Our target is a class V chitinase from the cork oak, Quercus suber, a member of an enzyme family that breaks down chitin. The site we are looking at combines strands, a helical surface and the loops around them.

Here is the target sequence: MENNLDWITVMAFDIGAPTWKPNLTEAPAALYNPFSEVSGDSEISSWIRAGFPARKIVFGLPYYGYAWKLKDANNHGFLAPANGADITADGALGYTHIRNRIIGQGGAITAFNYTFASDYCYNGTTWVGYDDVKSILAKILYAKGKGLLGYFTWRVGLDDNWTLSKTV

And here is our starting design, a minibinder of 87 residues: RRITFRHPPPRSEDEARRVVEENLDEMKREALRAFAGLPLPAPSLEGWELSDVMQLPDGDWVIIFVDPETGDEAADRFRFIPEGARQ

Modelled complex:
């Protein structure tokens, strides 16, 4: 990392979480959200509109997600009726836990919503919104298309690692 | 990235669902246009099913498509525009 540290980091995640939006599943780090004023794109675009140079913006990518408890196991998409957090008190789950225990050992089915550019998985009444290969790729391509400085990954819990990558 | 659909505003969610179901191919074409410029290639929506139609508090509508094979979704905001109206 160079000694010239005059960039900003946009942390456009935790937009939706079951502790303050308990009644519907949501994309916690939606790149786009036609149903809300807040998304990754809206946050990045507001900085650029205010005159901040895109080349000095770093896009934050979450390495975690949130679990909701579904009202109906057969209604398991985004905007599905829910009854608050599942698994943990605030629903927060690290990426490794989601991949290895919820999906791998637990057998949760993965899916992707193209409108939000967001990954989720579900098993029974457990629904987890998180970031995985498709959503991370979409955000990296977004950062490149906007001419952003790069992106970094934010981790919660036992694996707090920061990775900064320059965008070409 | 707003879908518009020429049809008198429906008076209920049930009527809106019927209208969308009767015009599903057109709604899919409009959704594909709304995906232009997104970072990932848009899905074709071929074989995708209507999952839901619901109204937002501001009077606009949500349409949700689902791929029955993968469970993947696309969800779009749209509004009805009366025939003959210009926007």
């Amino acid at each position: 990392m160079e000694n010239n540290l005059d960039w900003i980091t946009v942390m456009a995640f935790d937009i939706g979480a079951p502790t303050w939006k308990p009644n519907l599943t949501e994309a916690p780090a939606a790149l786009y959200n036609p149903f809300s004023e807040v998304s990754g794109d809206s946050e990045i675009s507001s900085w650029i509109r205010a005159g901040f140079p895109a080349r000095k913006i770093v896009f934050g990518l979450p390495y975690y997600g949130y679990a909701w408890k579904l009202k109906d196991a057969n209604n398991h998409g985004f905007l599905a009726p829910a009854n608050g957090a599942d698994i943990t008190a605030d629903g927060a789950l690290g990426y490794t836990h989601i991949r290895n225990r919820i999906i791998g050992q637990g057998g949760a089915i993965t899916a992707f919503n193209y409108t939000f550019a967001s990954d989720y998985c579900y098993n029974g009444t457990t629904w987890v919104g998180y970031d995985d290969v498709k959503s991370i790729l979409a955000k990296i391509l977004y950062a490149k298309g906007k001419g952003l400085l790069g992106y970094f990954t934010w981790r919660v819990g036992l694996d707090d690692n920061w990775t900064l990558s320059k965008t070409v | 990235r707003r879908i518009t659909f020429r049809h008198p505003p429906p008076r209920s969610e049930d009527e809106a669902r019927r209208v969308v179901e009767e015009n599903l191919d057109e709604m899919k074409r409009e959704a594909l246009r709304a995906f232009a410029g997104l970072p990932l290639p848009a899905p074709s929506l071929e074989g995708w099913e209507l999952s839901d139609v619901m109204q937002l508090p501001d009077g606009d509508w949500v349409i949700i498509f689902v791929d029955p094979e993968t469970g993947d979704e696309a969800a779009d905001r749209f509004r009805f525009i009366p025939e003959g109206a210009r926007q």

Every structure and every verdict that follows comes from computation, not from measurement. Each trial makes a swap or two in the best design so far, which I call the reference. At the outset that is the starting design, which cannot be placed on the target with any confidence.

We begin in the binder's first helix. Scoring F35->N suggests poorer binding to the target. An aromatic side chain gives way to a small polar amide, but neither version has a reliable pose, so I have no contacts to explain the result. We keep the starting design.

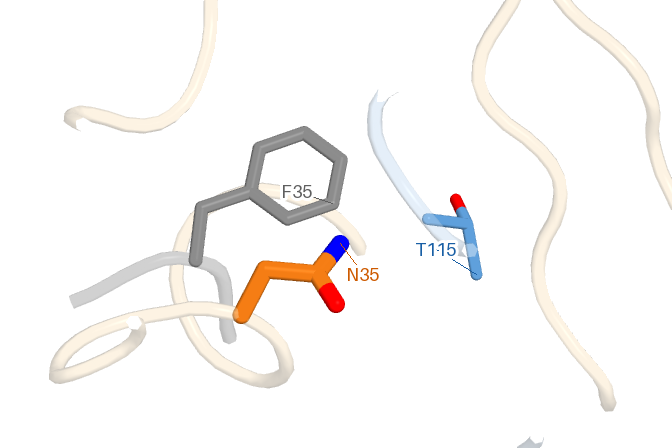
The binder's F35->N swap beside target T115, with the old side chain in gray, the new one in orange and the target in blue. Each close-up shows one of several predicted models, with close polar atoms joined by dashes; the text goes by what most predictions agree on, which may be fewer bonds.

When R1->M is introduced at the binder's N terminus, the predicted complex is about as tight as before. Removing this charged side chain leaves the pose undetermined, and the swap is dropped.

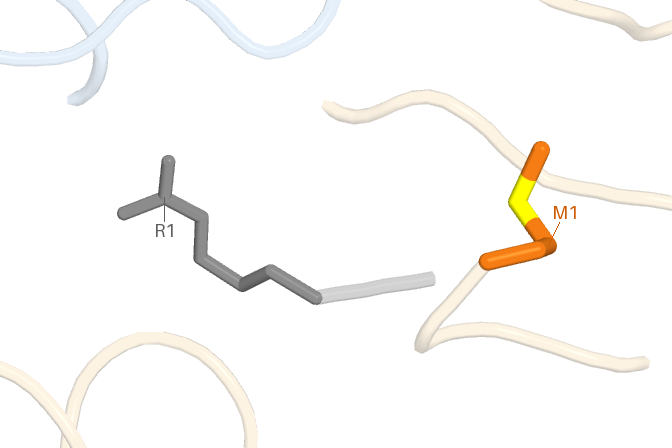
R1->M, with the old binder laid onto the new pose and no target residue near enough to draw.

Carrying I64->D, the binder is expected to attach with roughly equal firmness. This puts a negative charge in place of a hydrophobic side chain on the third strand, and the aspartate finds no lasting partner on the target. I64 stays.

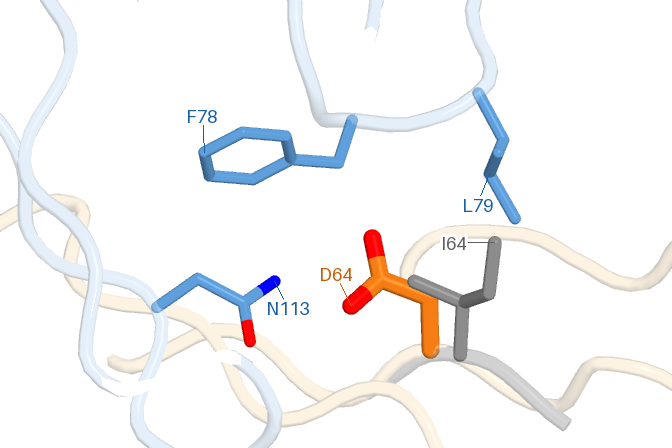
I64->D, shown with target F78, L79 and N113.

Back in the first helix, the predicted affinity with F35->L is an improvement over the reference. We now have a pose to read, with the binder's L35 resting against target Y114. Since asparagine did worse here, my inference is that the position suits a hydrophobic side chain, and that leucine fits more easily than a phenyl ring. This design becomes the reference.

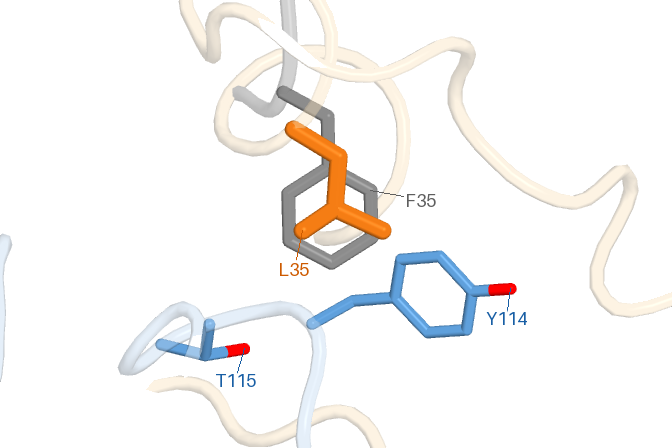
F35->L, shown with target Y114 and T115.

When L40->I is introduced into that reference, modelled binding improves. In the loop after the binder's first helix, leucine already touches target F112, L137 and A138. Isoleucine keeps those and adds Y114 and K134. Nearby, the binder's G37 backbone gains a hydrogen bond to target Y32, and its L38 meets target Y114. The side chains are isomers, so shape is the likely reason: branching closer to the backbone may seat the loop more snugly. We carry I40 forward.

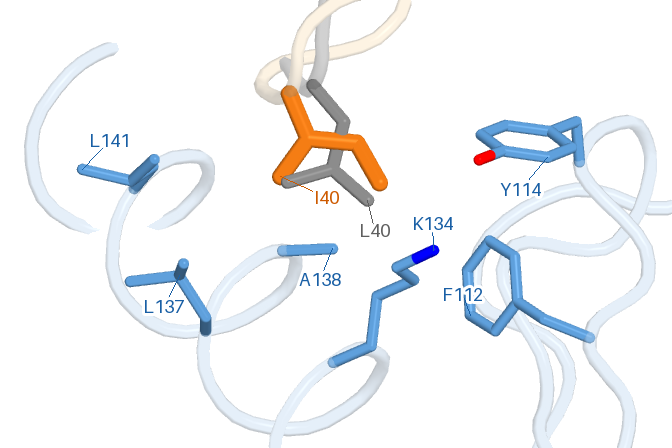
L40->I among target F112, Y114, K134, L137, A138 and L141.

Scoring E73->Y together with A75->Y suggests far poorer binding. Both sit on the binder's fourth strand, which pairs with the target backbone at F112 and Y114. That pairing survives, but Y73 gives up glutamate's hydrogen bonds to target N113 and the F78 backbone. Y75 spreads beyond alanine's contacts with target F35 and T115, reaching F78, L79, N113 and F116 and bonding to the F78 backbone itself. Elsewhere, the binder's G37 loses its bond to target Y32. Extra contact, then, need not mean a better design. This trial cannot apportion the blame, and neither swap is kept.

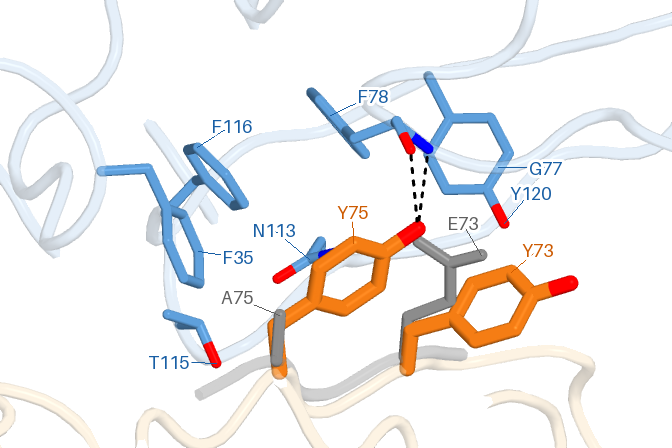
E73->Y and A75->Y, with target F35, G77, F78, N113, T115, F116 and Y120.

When P39->L and I40->Y are introduced, the predicted complex is much weaker. In the reference, the binder's P39 nestles among target L31, Y32, A138, L141 and Y142. Now the pose shifts: L39 lies against target Y114 instead, and Y40 only grazes L141. Even the binder's R77 loses its hydrogen bond to the target. The loop may need proline's rigidity, isoleucine's compactness or both, and we retain both.

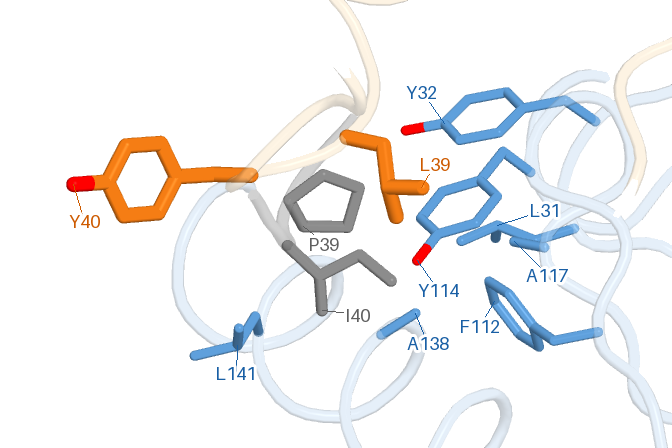
P39->L and I40->Y, with target L31, Y32, F112, Y114, A138 and L141.

Carrying R77->I, the binder is expected to attach far less firmly. Arginine, on the fourth strand, lies against the target's F35 and donates a hydrogen bond to the backbone of its P34. Isoleucine preserves the F35 contact but has no side-chain donor, which plausibly accounts for the drop. R77 stays.

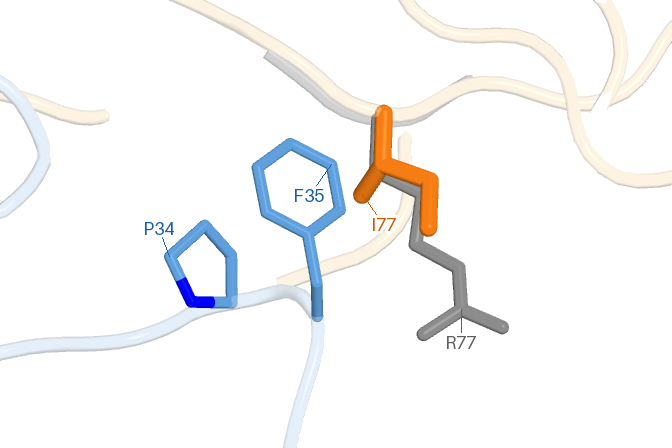
R77->I beside target P34 and F35.

For D52->Y with E73->V, predicted affinity shows no real departure from the reference. On the binder's second strand, D52 only brushes target N75, whereas Y52 hydrogen-bonds to the backbone of target L79. V73 loses glutamate's side-chain hydrogen bonds, yet keeps the strand pairing and the packing against target N113 and Y120. Gains may be offsetting losses, or valine, a good strand former, may simply be tolerated. The reference is unchanged.

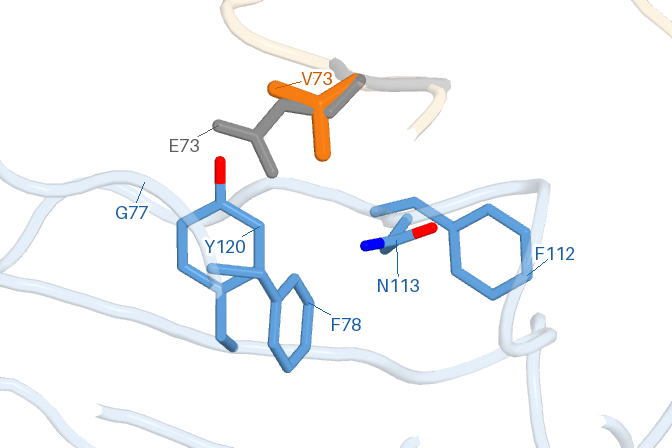
E73->V, shown with target G77, F78, F112, N113 and Y120.

When L38->H and D72->N go into the reference, computed binding improves. In the binder's loop, leucine touched target Y32 and Y114. Histidine lies against Y32 and T115, and hydrogen-bonds to the Y114 backbone. On the fourth strand, N72 does what aspartate did, bonding to the target's F112 backbone and touching F112 and Y114. The binder's L35 also gains target T115, and its A42 gains Y114, although its G37 bond is lost. Histidine's new bond is a tempting explanation, but removing a charge beside aromatic rings could matter too. Both swaps go forward.

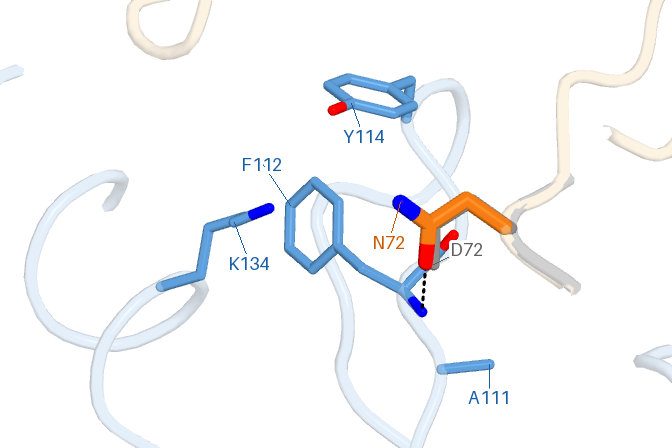
D72->N, shown with target A111, F112, Y114 and K134.

Scoring P39->M with E73->Y suggests much poorer binding. The swaps remove the binder's well-enclosed loop proline and the glutamate that bonds to target F78 and N113. No dependable pose remains, so we cannot say what either new side chain touches, and both are discarded.

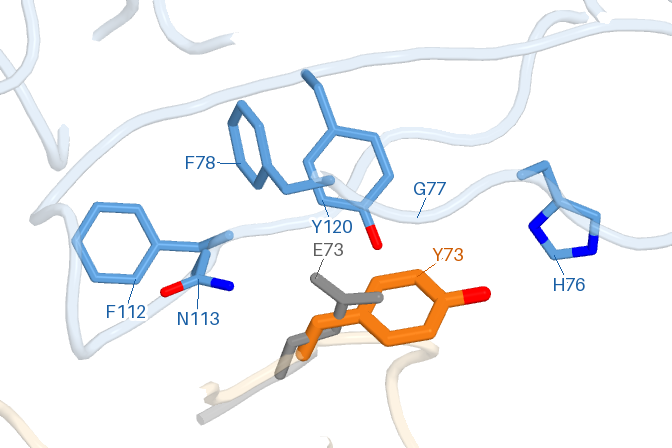
E73->Y, with the variant laid onto the earlier design's pose near target G77, F78, F112, N113 and Y120.

When H38->W is introduced, the modelled complex is far weaker. The binder's histidine sat against target Y32 and T115 while bonding to the Y114 backbone, and with tryptophan the placement becomes uncertain altogether. Leucine and histidine both fit here, so I suspect the double ring is too large. We keep H38.

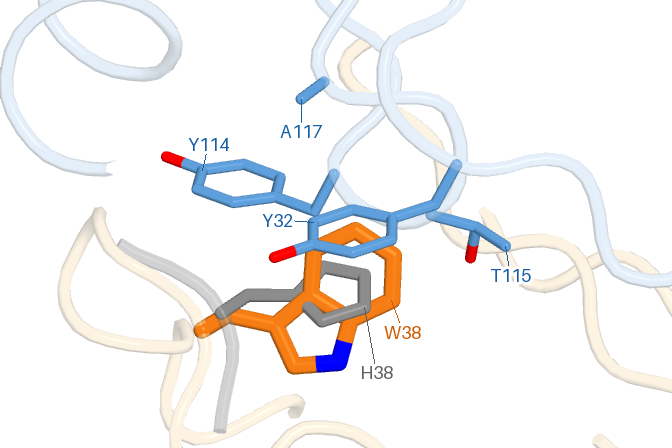
H38->W, shown with target Y32, Y114, T115 and A117.

Carrying I40->D and N72->D, the binder is predicted to hold on much less firmly. Of isoleucine's broad contact with the target, D40 retains only A138, and the binder's A42 comes away from target Y114. D72 keeps asparagine's contacts and even adds a salt bridge to target K134. Earlier references had D72, so the likelier culprit is the charge that D40 brings to a hydrophobic patch, though the trial does not isolate it. Neither swap is kept.

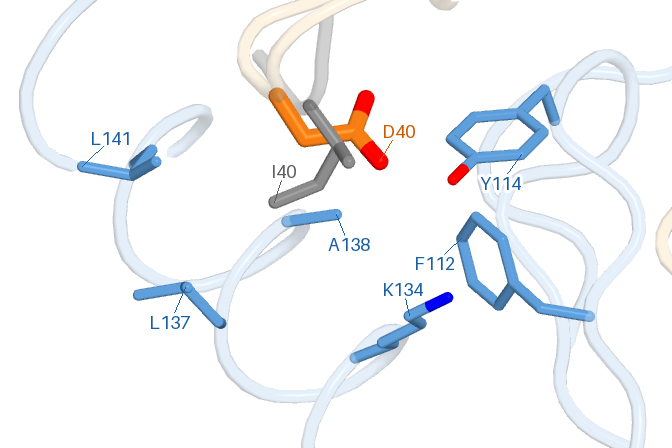
I40->D among target F112, Y114, K134, L137, A138 and L141.

With E73->Y alone, predicted affinity shows a steep decline from the reference. Glutamate fitted against target G77, N113 and Y120, whereas the tyrosine variant has no trustworthy pose. This swap is therefore damaging even without its earlier partners. Valine also lacked glutamate's side-chain bonds and was tolerated, at least alongside D52->Y, so bulk may be the larger problem. E73 stays.

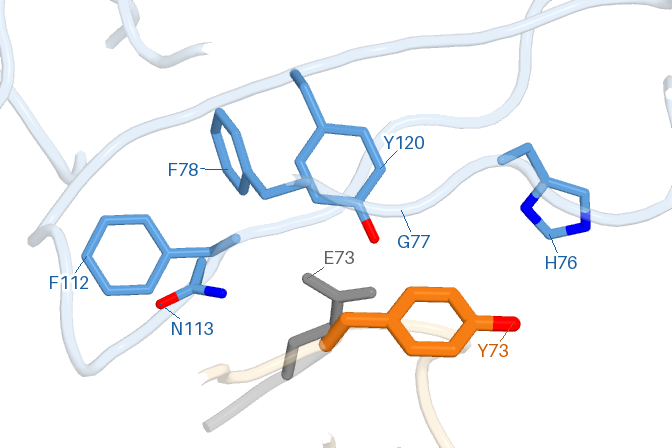
E73->Y alone, laid onto the earlier design's pose near target H76, G77, F78, N113 and Y120.

When A31->T and G71->H are introduced into the reference, predicted binding improves. Position 31, in the binder's first helix, makes no consistent target contact before or after. On the fourth strand, H71 preserves glycine's backbone hydrogen bond to target Y120 and adds a ring that rests on target I109. The binder's I64 also comes to touch target L79. The added packing may explain the gain, although threonine could act through the binder's own fold. We keep both.

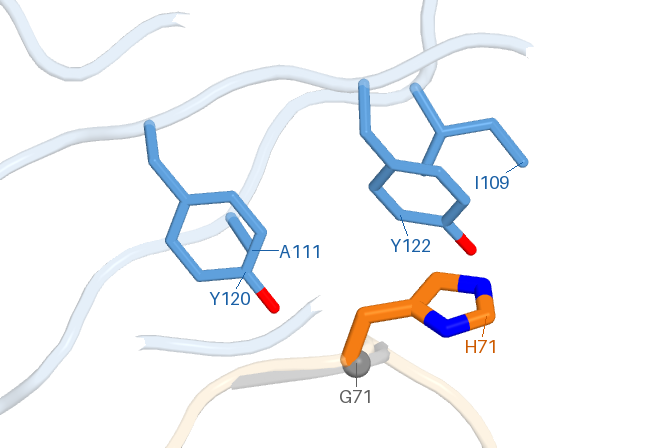
G71->H, shown with target I109, A111, Y120 and Y122.

Scoring R77->Y suggests far poorer binding. Tyrosine lies against target P34 and F35, but arginine's hydrogen bond to the P34 backbone is gone. Isoleucine told the same story, so packing seems a poor substitute for a long, flexible donor here. The swap is dropped.

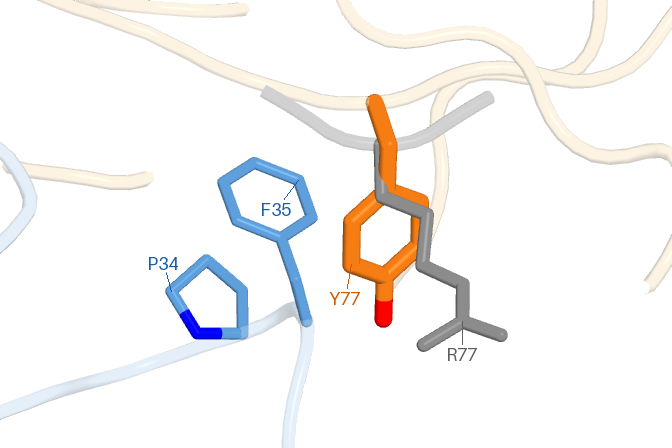
R77->Y beside target P34 and F35.

That leaves our best design, which carries A31->T, F35->L, L38->H, L40->I, G71->H and D72->N. It has a confidently modelled interface and is predicted to bind far better than the starting design.

Here is its sequence: RRITFRHPPPRSEDEARRVVEENLDEMKRETLRALAGHPIPAPSLEGWELSDVMQLPDGDWVIIFVDPETHNEAADRFRFIPEGARQ

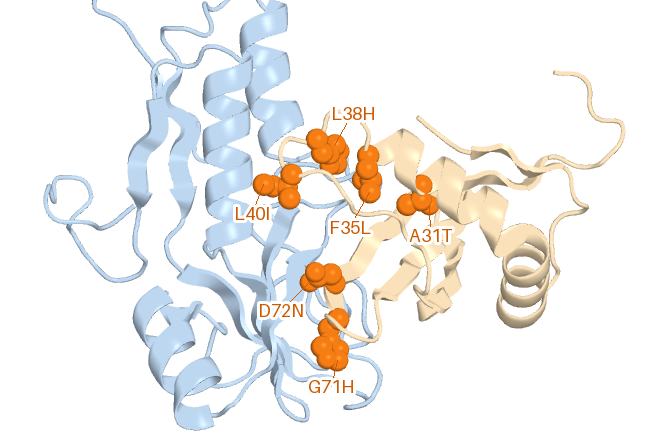
The whole final complex, with the target in pale blue, the binder in pale orange and the side chains that differ from the start as orange spheres.

So what does this target want from a binder? The predictions favor, first, a helix and loop that fit closely around target Y114 and reach the helical surface at A138. On the binder, that means leucine at 35, a medium-sized residue such as histidine at 38, proline at 39 and the branched hydrophobic isoleucine at 40.

They also favor a binder strand that pairs with the target backbone at F112 and Y114. Its best version has histidine at 71 for packing and neutral asparagine at 72, though each arrived with another swap. It continues with glutamate at 73, a small alanine at 75, and arginine at 77 to bond with the backbone of target P34.

What the predictions disfavor in the binder is a bulky aromatic at 38 or 73, asparagine at 35, and losing the hydrogen bond at 77. On the weaker evidence of paired swaps, they also argue against replacing P39, or putting a charge or a large ring at 40.